Engineer: The target is the bacterial divalent-cation tolerance protein CutA: MILVATTTPDRATADAIAAALVEQRLAACVQISGPITSVYRWEGAVETGQEWLCTAKTTAERWLEVERLVTELHPYETPELIATPITHASPVYAEWLREQVAESAGRSR

The starting nanobody, numbered sequentially along its chain, is: QVQLVESGGGLVQVGGSLRLSCVVSGSVSNMLIMGWYRQAPGKRREMVADIYIKGMTFYAGSVKGRFTISRDNAKKTSYLQMNNVKPEDTGVYYCRLYSDGDYWGQGTQVTVSS

Predicted complex (target, then binder):
Amino acid sequence: MILVATTTPDRATADAIAAALVEQRLAACVQISGPITSVYRWEGAVETGQEWLCTAKTTAERWLEVERLVTELHPYETPELIATPITHASPVYAEWLREQVAESAGRSR
Amino acid sequence: QVQLVESGGGLVQVGGSLRLSCVVSGSVSNMLIMGWYRQAPGKRREMVADIYIKGMTFYAGSVKGRFTISRDNAKKTSYLQMNNVKPEDTGVYYCRLYSDGDYWGQGTQVTVSS
Repeated sequence: MILVATTTPDRATADAIAAALVEQRLAACVQISGPITSVYRWEGAVETGQEWLCTAKTTAERWLEVERLVTELHPYETPELIATPITHASPVYAEWLREQVAESAGRSR
Repeated sequence: QVQLVESGGGLVQVGGSLRLSCVVSGSVSNMLIMGWYRQAPGKRREMVADIYIKGMTFYAGSVKGRFTISRDNAKKTSYLQMNNVKPEDTGVYYCRLYSDGDYWGQGTQVTVSS
């Protein structure tokens, strides 16, 4: 299982990514946090700005599909889009998570 | 005010074709996702098709190969081409738009008769 994180420049993009991931059964759930303060280097300067953070819970098998969908909706050419392993999860939650993203759950390929 | 207006619904015979249109009026920023949903009596509203801003599409398994979603950004319009319709395609069809908000149309009835 993996936790996927991406950041967006506006809430509407975060809302669309979260809704799309859950509707297409590519994530079991997505939390949206924001506004957050981002600090980063851009064109040689350190910039500060507001963003919204999407945190998606899914399986490693879904990574490529998640990447494609996020890239489709994201306005940046080089968006923050990363995954970290979920090393531990409660058995009940892990079972639920896998059920939400299973291919046999009614989604057509 | 943003409004979504569906058109093209009606009565169609099994195996026939119908084209639904949804026109977005009002001021919207990015039209990130345009979609079609349907609801049969006594059932939950279900996704039929989505088309994303860069052209990626998704279809419900029950309509794959029979329905095609498209969009015309200049006209702020989405289309659902329904071919080889079946009795289970009967329901109210709703247009959906994700942009600066989540917007729904009022729905258009599609009835498939034998």

Where does it sit?

Analyst: Against two target helices, around Ala16 to Gln24 and Arg68 to Leu73, and the tail near Arg109. All structures and binding outcomes here are computed, not measured.

Engineer: What does Asn30Arg do in CDR1?

Analyst: Predicted affinity increases, making this the running best. Asn30 has no stable contact, whereas the longer arginine hydrogen-bonds to target Thr13 and the Leu73 backbone and rests against Pro75. That reach probably outweighs the lost bond from binder Asp50 to target Gln24.

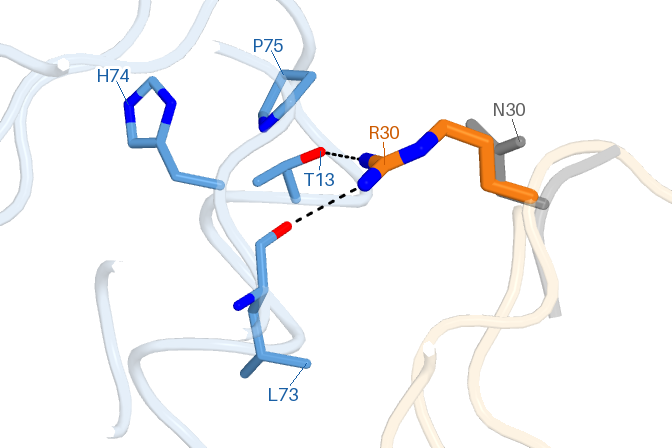
Asn30Arg near target Thr13, Leu73 and Pro75, with the old side chain gray, the new orange and the target blue. The close-ups each come from a single predicted structure, whose polar contacts are dashed; a bond that most other predictions lack is treated as absent in the text.

Engineer: And Leu32Phe + Phe58Tyr?

Analyst: This mutant is a better predicted binder, and both swaps stay. Leu32 touches only target Ala16, while the broader ring also covers Ala12, Thr13 and Leu73. In CDR2, Tyr58 keeps target Gln24 and adds Arg109. Binder Arg30 shifts to a salt bridge with target Asp10, and binder Asp50 and Tyr52 hydrogen-bond to Gln24. Either swap could be responsible.

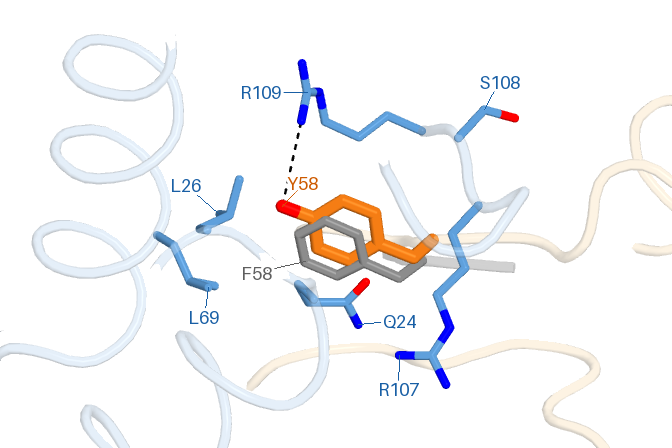
Phe58Tyr beside target Gln24 and Arg109.

Engineer: What about Tyr52Trp + Gly55Arg in CDR2?

Analyst: The calculation strongly disfavors it. Tyr52 nestles among target Ala20, Leu69, Glu72 and Leu73 and hydrogen-bonds to Gln24. Tryptophan loses Ala20 and that bond, while Arg55 merely retains glycine's backbone bond to Glu72. The bulkier ring may fit poorly between the helices.

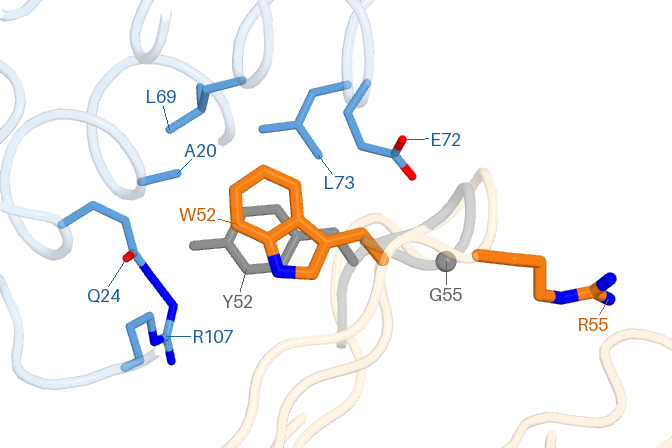
Tyr52Trp + Gly55Arg with target Ala20, Gln24 and Glu72.

Engineer: How does Phe32Val + Tyr52Arg fare?

Analyst: Predicted affinity decreases sharply. The model cannot place the nanobody reliably, so the new contacts are unknown. Removing both rings plausibly strips away much of the nonpolar packing.

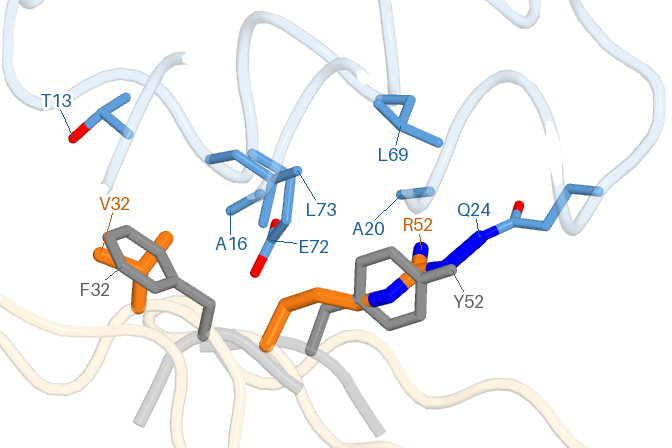
Phe32Val + Tyr52Arg with target Ala16, Leu69 and Leu73.

Engineer: And Tyr52Trp + Tyr59Gln?

Analyst: It is a much poorer predicted binder. Gln59 preserves tyrosine's backbone bond to target Ser108, and Trp52 touches Gln24 without hydrogen-bonding. In both Trp52 mutants, binder Met56 loses target Leu69 and Tyr58 loses Gln24, suggesting that tryptophan unsettles its neighbors.

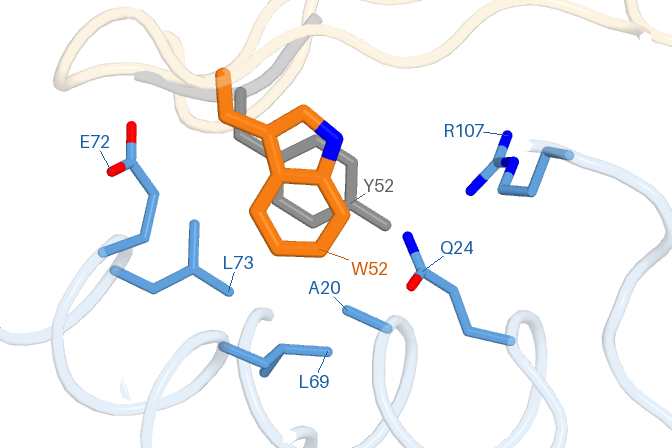
Tyr52Trp among target Ala20, Gln24 and Leu69.

Engineer: What happens with Asp50Thr + Met56Leu in CDR2?

Analyst: The predicted effect is positive, and this becomes the running best. Thr50 only grazes target Gln24, giving up aspartate's hydrogen bond, but binder Tyr37 gains one to Glu23. Leu56 keeps methionine's contacts with target Arg68, Leu69 and Glu72, though not Arg109. Asp50 lies near Glu23 in the starting model, so removing its charge may ease repulsion, although neither swap is isolated.

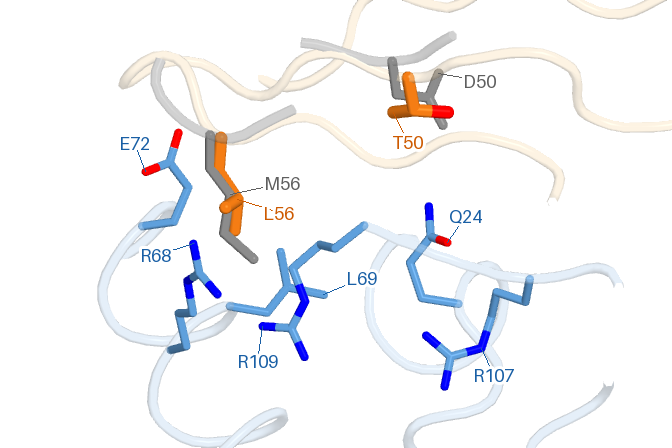
Asp50Thr + Met56Leu near target Gln24, Arg68 and Leu69.

Engineer: Nearby, Thr57Glu?

Analyst: Predicted affinity is essentially unchanged, so threonine stays. It hardly reaches target Arg109, while glutamate forms a salt bridge there. However, binder Tyr59 and Gly61 lose their backbone bonds to target Ser108 and Gly106, perhaps cancelling the gain.

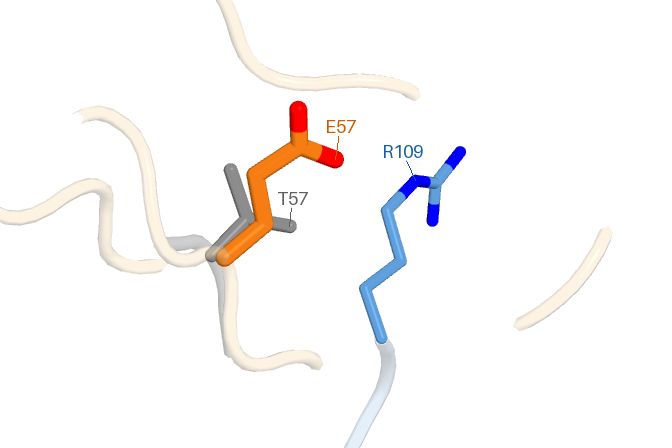
Thr57Glu beside target Arg109.

Engineer: Ile33Val + Tyr58Trp?

Analyst: The calculation disfavors this pair. In CDR1, valine loses isoleucine's faint contact with the target's Ala16 helix. Trp58 hydrogen-bonds to target Gln24 and trades Arg109 for Arg107. Binder Tyr37 loses Glu23 and Tyr52 loses Ala20, hinting at a looser fit along that helix.

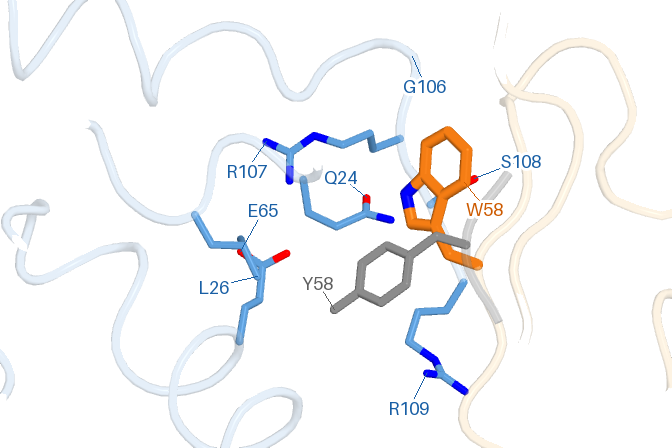
Tyr58Trp near target Gln24, Arg107 and Arg109.

Engineer: What of Phe32Leu + Tyr58Arg?

Analyst: Predicted affinity decreases. Leu32 covers only target Ala16, and Arg58 keeps Gln24 but loses Arg109, possibly because a positive charge suits the arginine-rich tail poorly. Binder Arg30 also loses its salt bridge, and Tyr59 its bond to the tail.

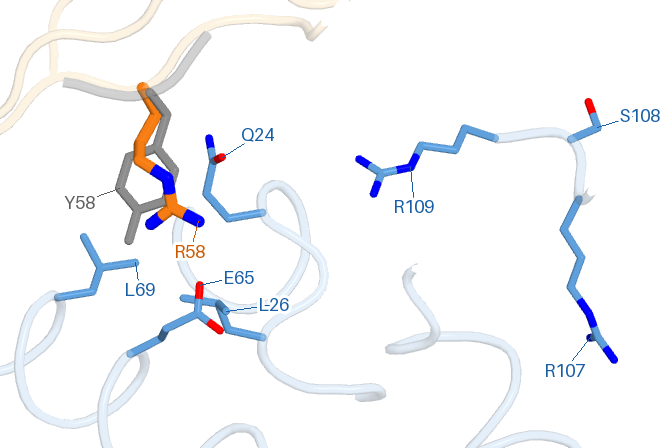
Tyr58Arg with target Gln24, Arg107 and Arg109.

Engineer: And Tyr52Phe + Tyr98Glu?

Analyst: The predicted effect is strongly negative. Phe52 keeps the packing but lacks the hydroxyl that bonds to target Gln24. In CDR3, Tyr98 lies against target Asp15, Ala16 and Ala19; glutamate abandons these and puts a like charge near Glu23. Both changes could hurt.

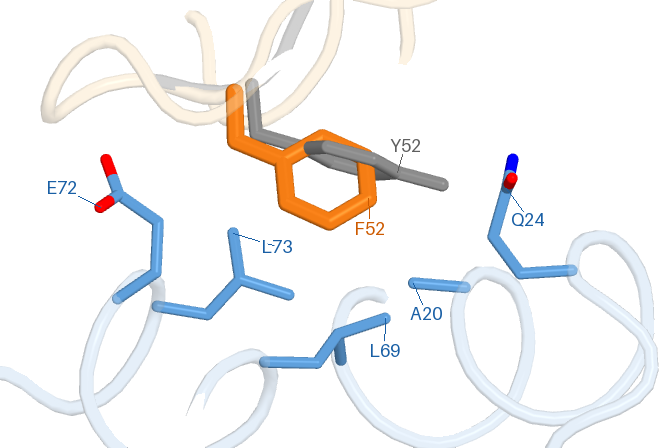
Tyr52Phe among target Ala20, Gln24 and Leu73.

Engineer: What about Tyr52Phe + Gly55Asp?

Analyst: This is a far poorer predicted binder. Phe52 again loses the bond to target Gln24, while Asp55 retains the backbone bond to Glu72. The missing hydroxyl is a shared suspect, but replacing flexible glycine with an acid beside Glu72 could also cost.

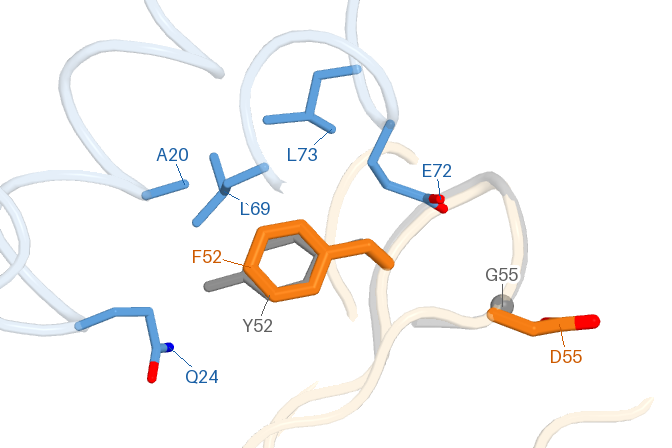
Tyr52Phe + Gly55Asp near target Gln24 and Glu72.

Engineer: Tyr98Phe alone?

Analyst: The calculation is about indifferent, and tyrosine stays. Both rings lie against target Asp15, Ala16 and Ala19, so this hydroxyl appears dispensable.

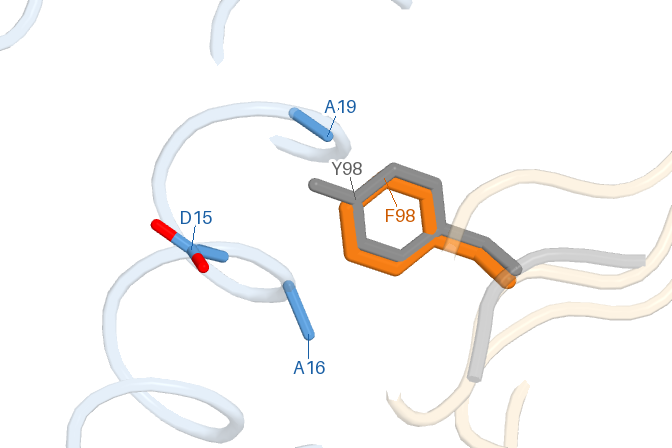
Tyr98Phe against target Asp15, Ala16 and Ala19.

Engineer: How about Ile53Phe + Lys54Arg in CDR2?

Analyst: It is disfavored by the calculation. Ile53 sits against target Leu73, which phenylalanine only brushes. Arg54 keeps lysine's bonds to the target backbone at Thr71 and His74 and adds one at Glu72. Yet binder Arg30 loses Asp10 and Thr13, and Tyr37 its bond to Glu23, so the cost may lie partly elsewhere.

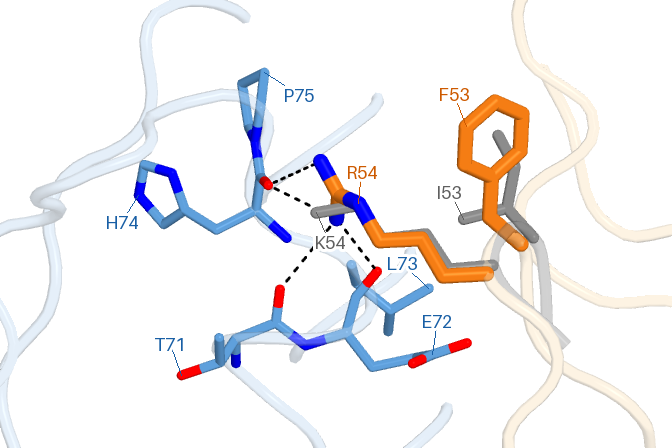
Ile53Phe + Lys54Arg near target Thr71, Leu73 and His74.

Engineer: And Tyr52Met + Lys54Arg?

Analyst: The predicted effect is negative. Met52 loses target Ala20 and Gln24, Arg54 trades the Thr71 backbone for that of Glu72, and the backbone bonds to target Gly106 and Ser108 disappear. Binder Thr50 picks up a bond to Gln24, perhaps explaining why the drop is smaller than in the other Tyr52 mutants.

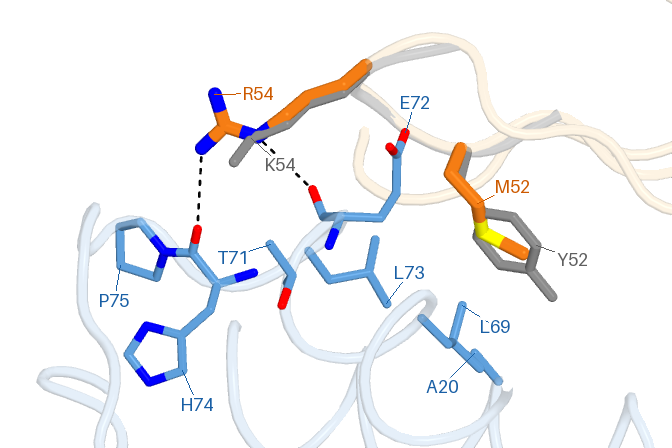
Tyr52Met + Lys54Arg with target Ala20, Thr71 and Glu72.

Engineer: Phe32Asn + Tyr98Phe?

Analyst: This mutant is a poorer predicted binder. Small, polar Asn32 loses target Ala12 and Thr13, Phe98 loses Ala16, and binder Arg30 lets go of Asp10 and Thr13. Since Tyr98Phe alone is neutral, Phe32Asn is the likelier cause.

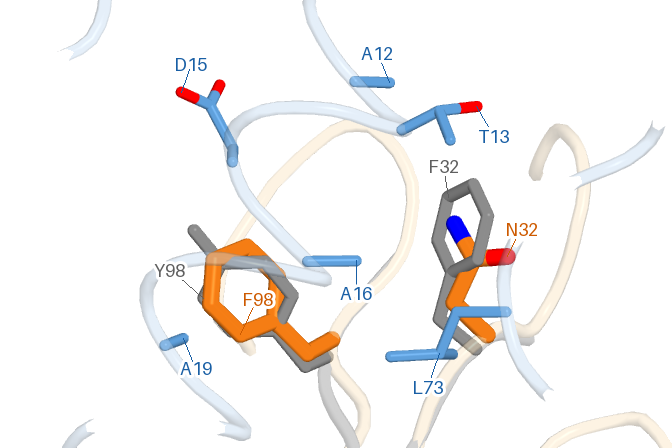
Phe32Asn + Tyr98Phe near target Ala12, Thr13 and Ala16.

Engineer: What does Phe32Ile do?

Analyst: Predicted affinity decreases. Isoleucine is hydrophobic too, but reaches only target Ala16, and binder Arg30 loses its salt bridge. This single swap suggests that the ring's breadth matters, both to span the helices and to position Arg30.

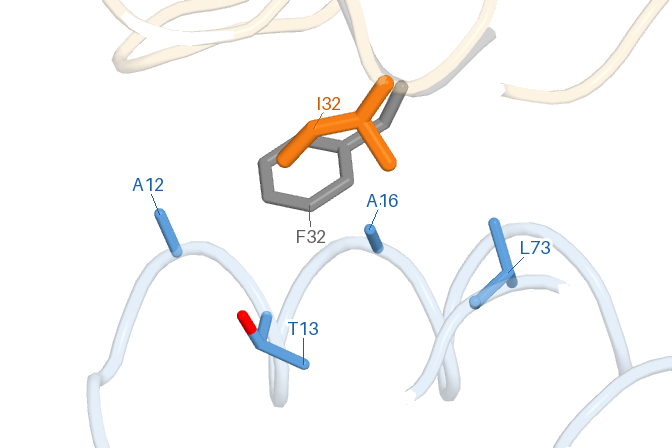
Phe32Ile with target Ala12, Thr13, Ala16 and Leu73.

Engineer: And Arg30Ser + Ile53Met?

Analyst: The calculation disfavors it. Met53 preserves isoleucine's contact with target Leu73, but short Ser30 loses Asp10 and Thr13, which is probably the main cost.

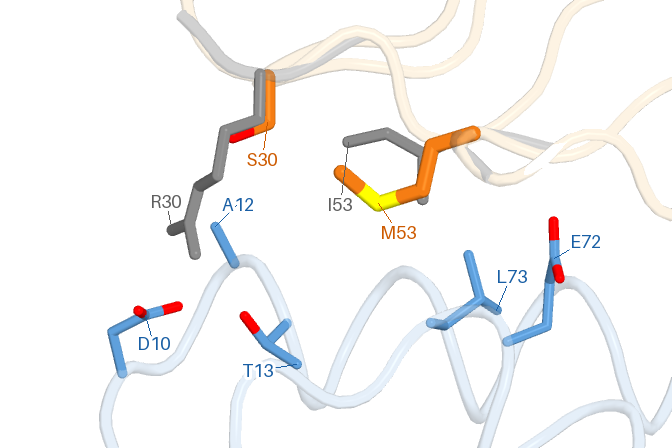
Arg30Ser + Ile53Met near target Asp10, Thr13 and Leu73.

Engineer: Which design is best overall?

Analyst: The one carrying Asn30Arg + Leu32Phe + Asp50Thr + Met56Leu + Phe58Tyr, a far better predicted binder than the start, with a confidently modelled interface. Its sequence is: QVQLVESGGGLVQVGGSLRLSCVVSGSVSRMFIMGWYRQAPGKRREMVATIYIKGLTYYAGSVKGRFTISRDNAKKTSYLQMNNVKPEDTGVYYCRLYSDGDYWGQGTQVTVSS

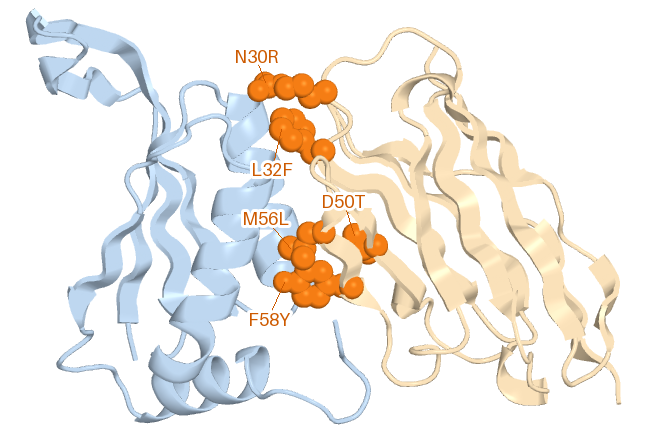
The final complex, with the target pale blue, the binder pale orange and side chains that differ from the start as orange spheres.

Engineer: What does this target want from a binder?

Analyst: The predictions favor a long positive side chain at binder position 30, reaching target Asp10 and Thr13, and a broad ring at 32, spanning Ala12 to Leu73. They favor tyrosine at 52, packed between the helices and bonded to Gln24, though every replacement comes with another swap. Either tyrosine or phenylalanine serves at 98.

The favored design also has binder Tyr37 bonded to target Glu23, neutral Thr50, and Ile53 through Leu56 gripping the end of the Glu72 helix, largely through backbone bonds. Binder Tyr58, Tyr59, Gly61 and Lys64 hold the target's tail.

The predictions argue against shrinking 30 or 32, replacing Tyr52 and, more tentatively, placing acids near target Glu23 or tryptophan or arginine at 58. An added salt bridge seems worth little when it comes at the expense of existing backbone bonds.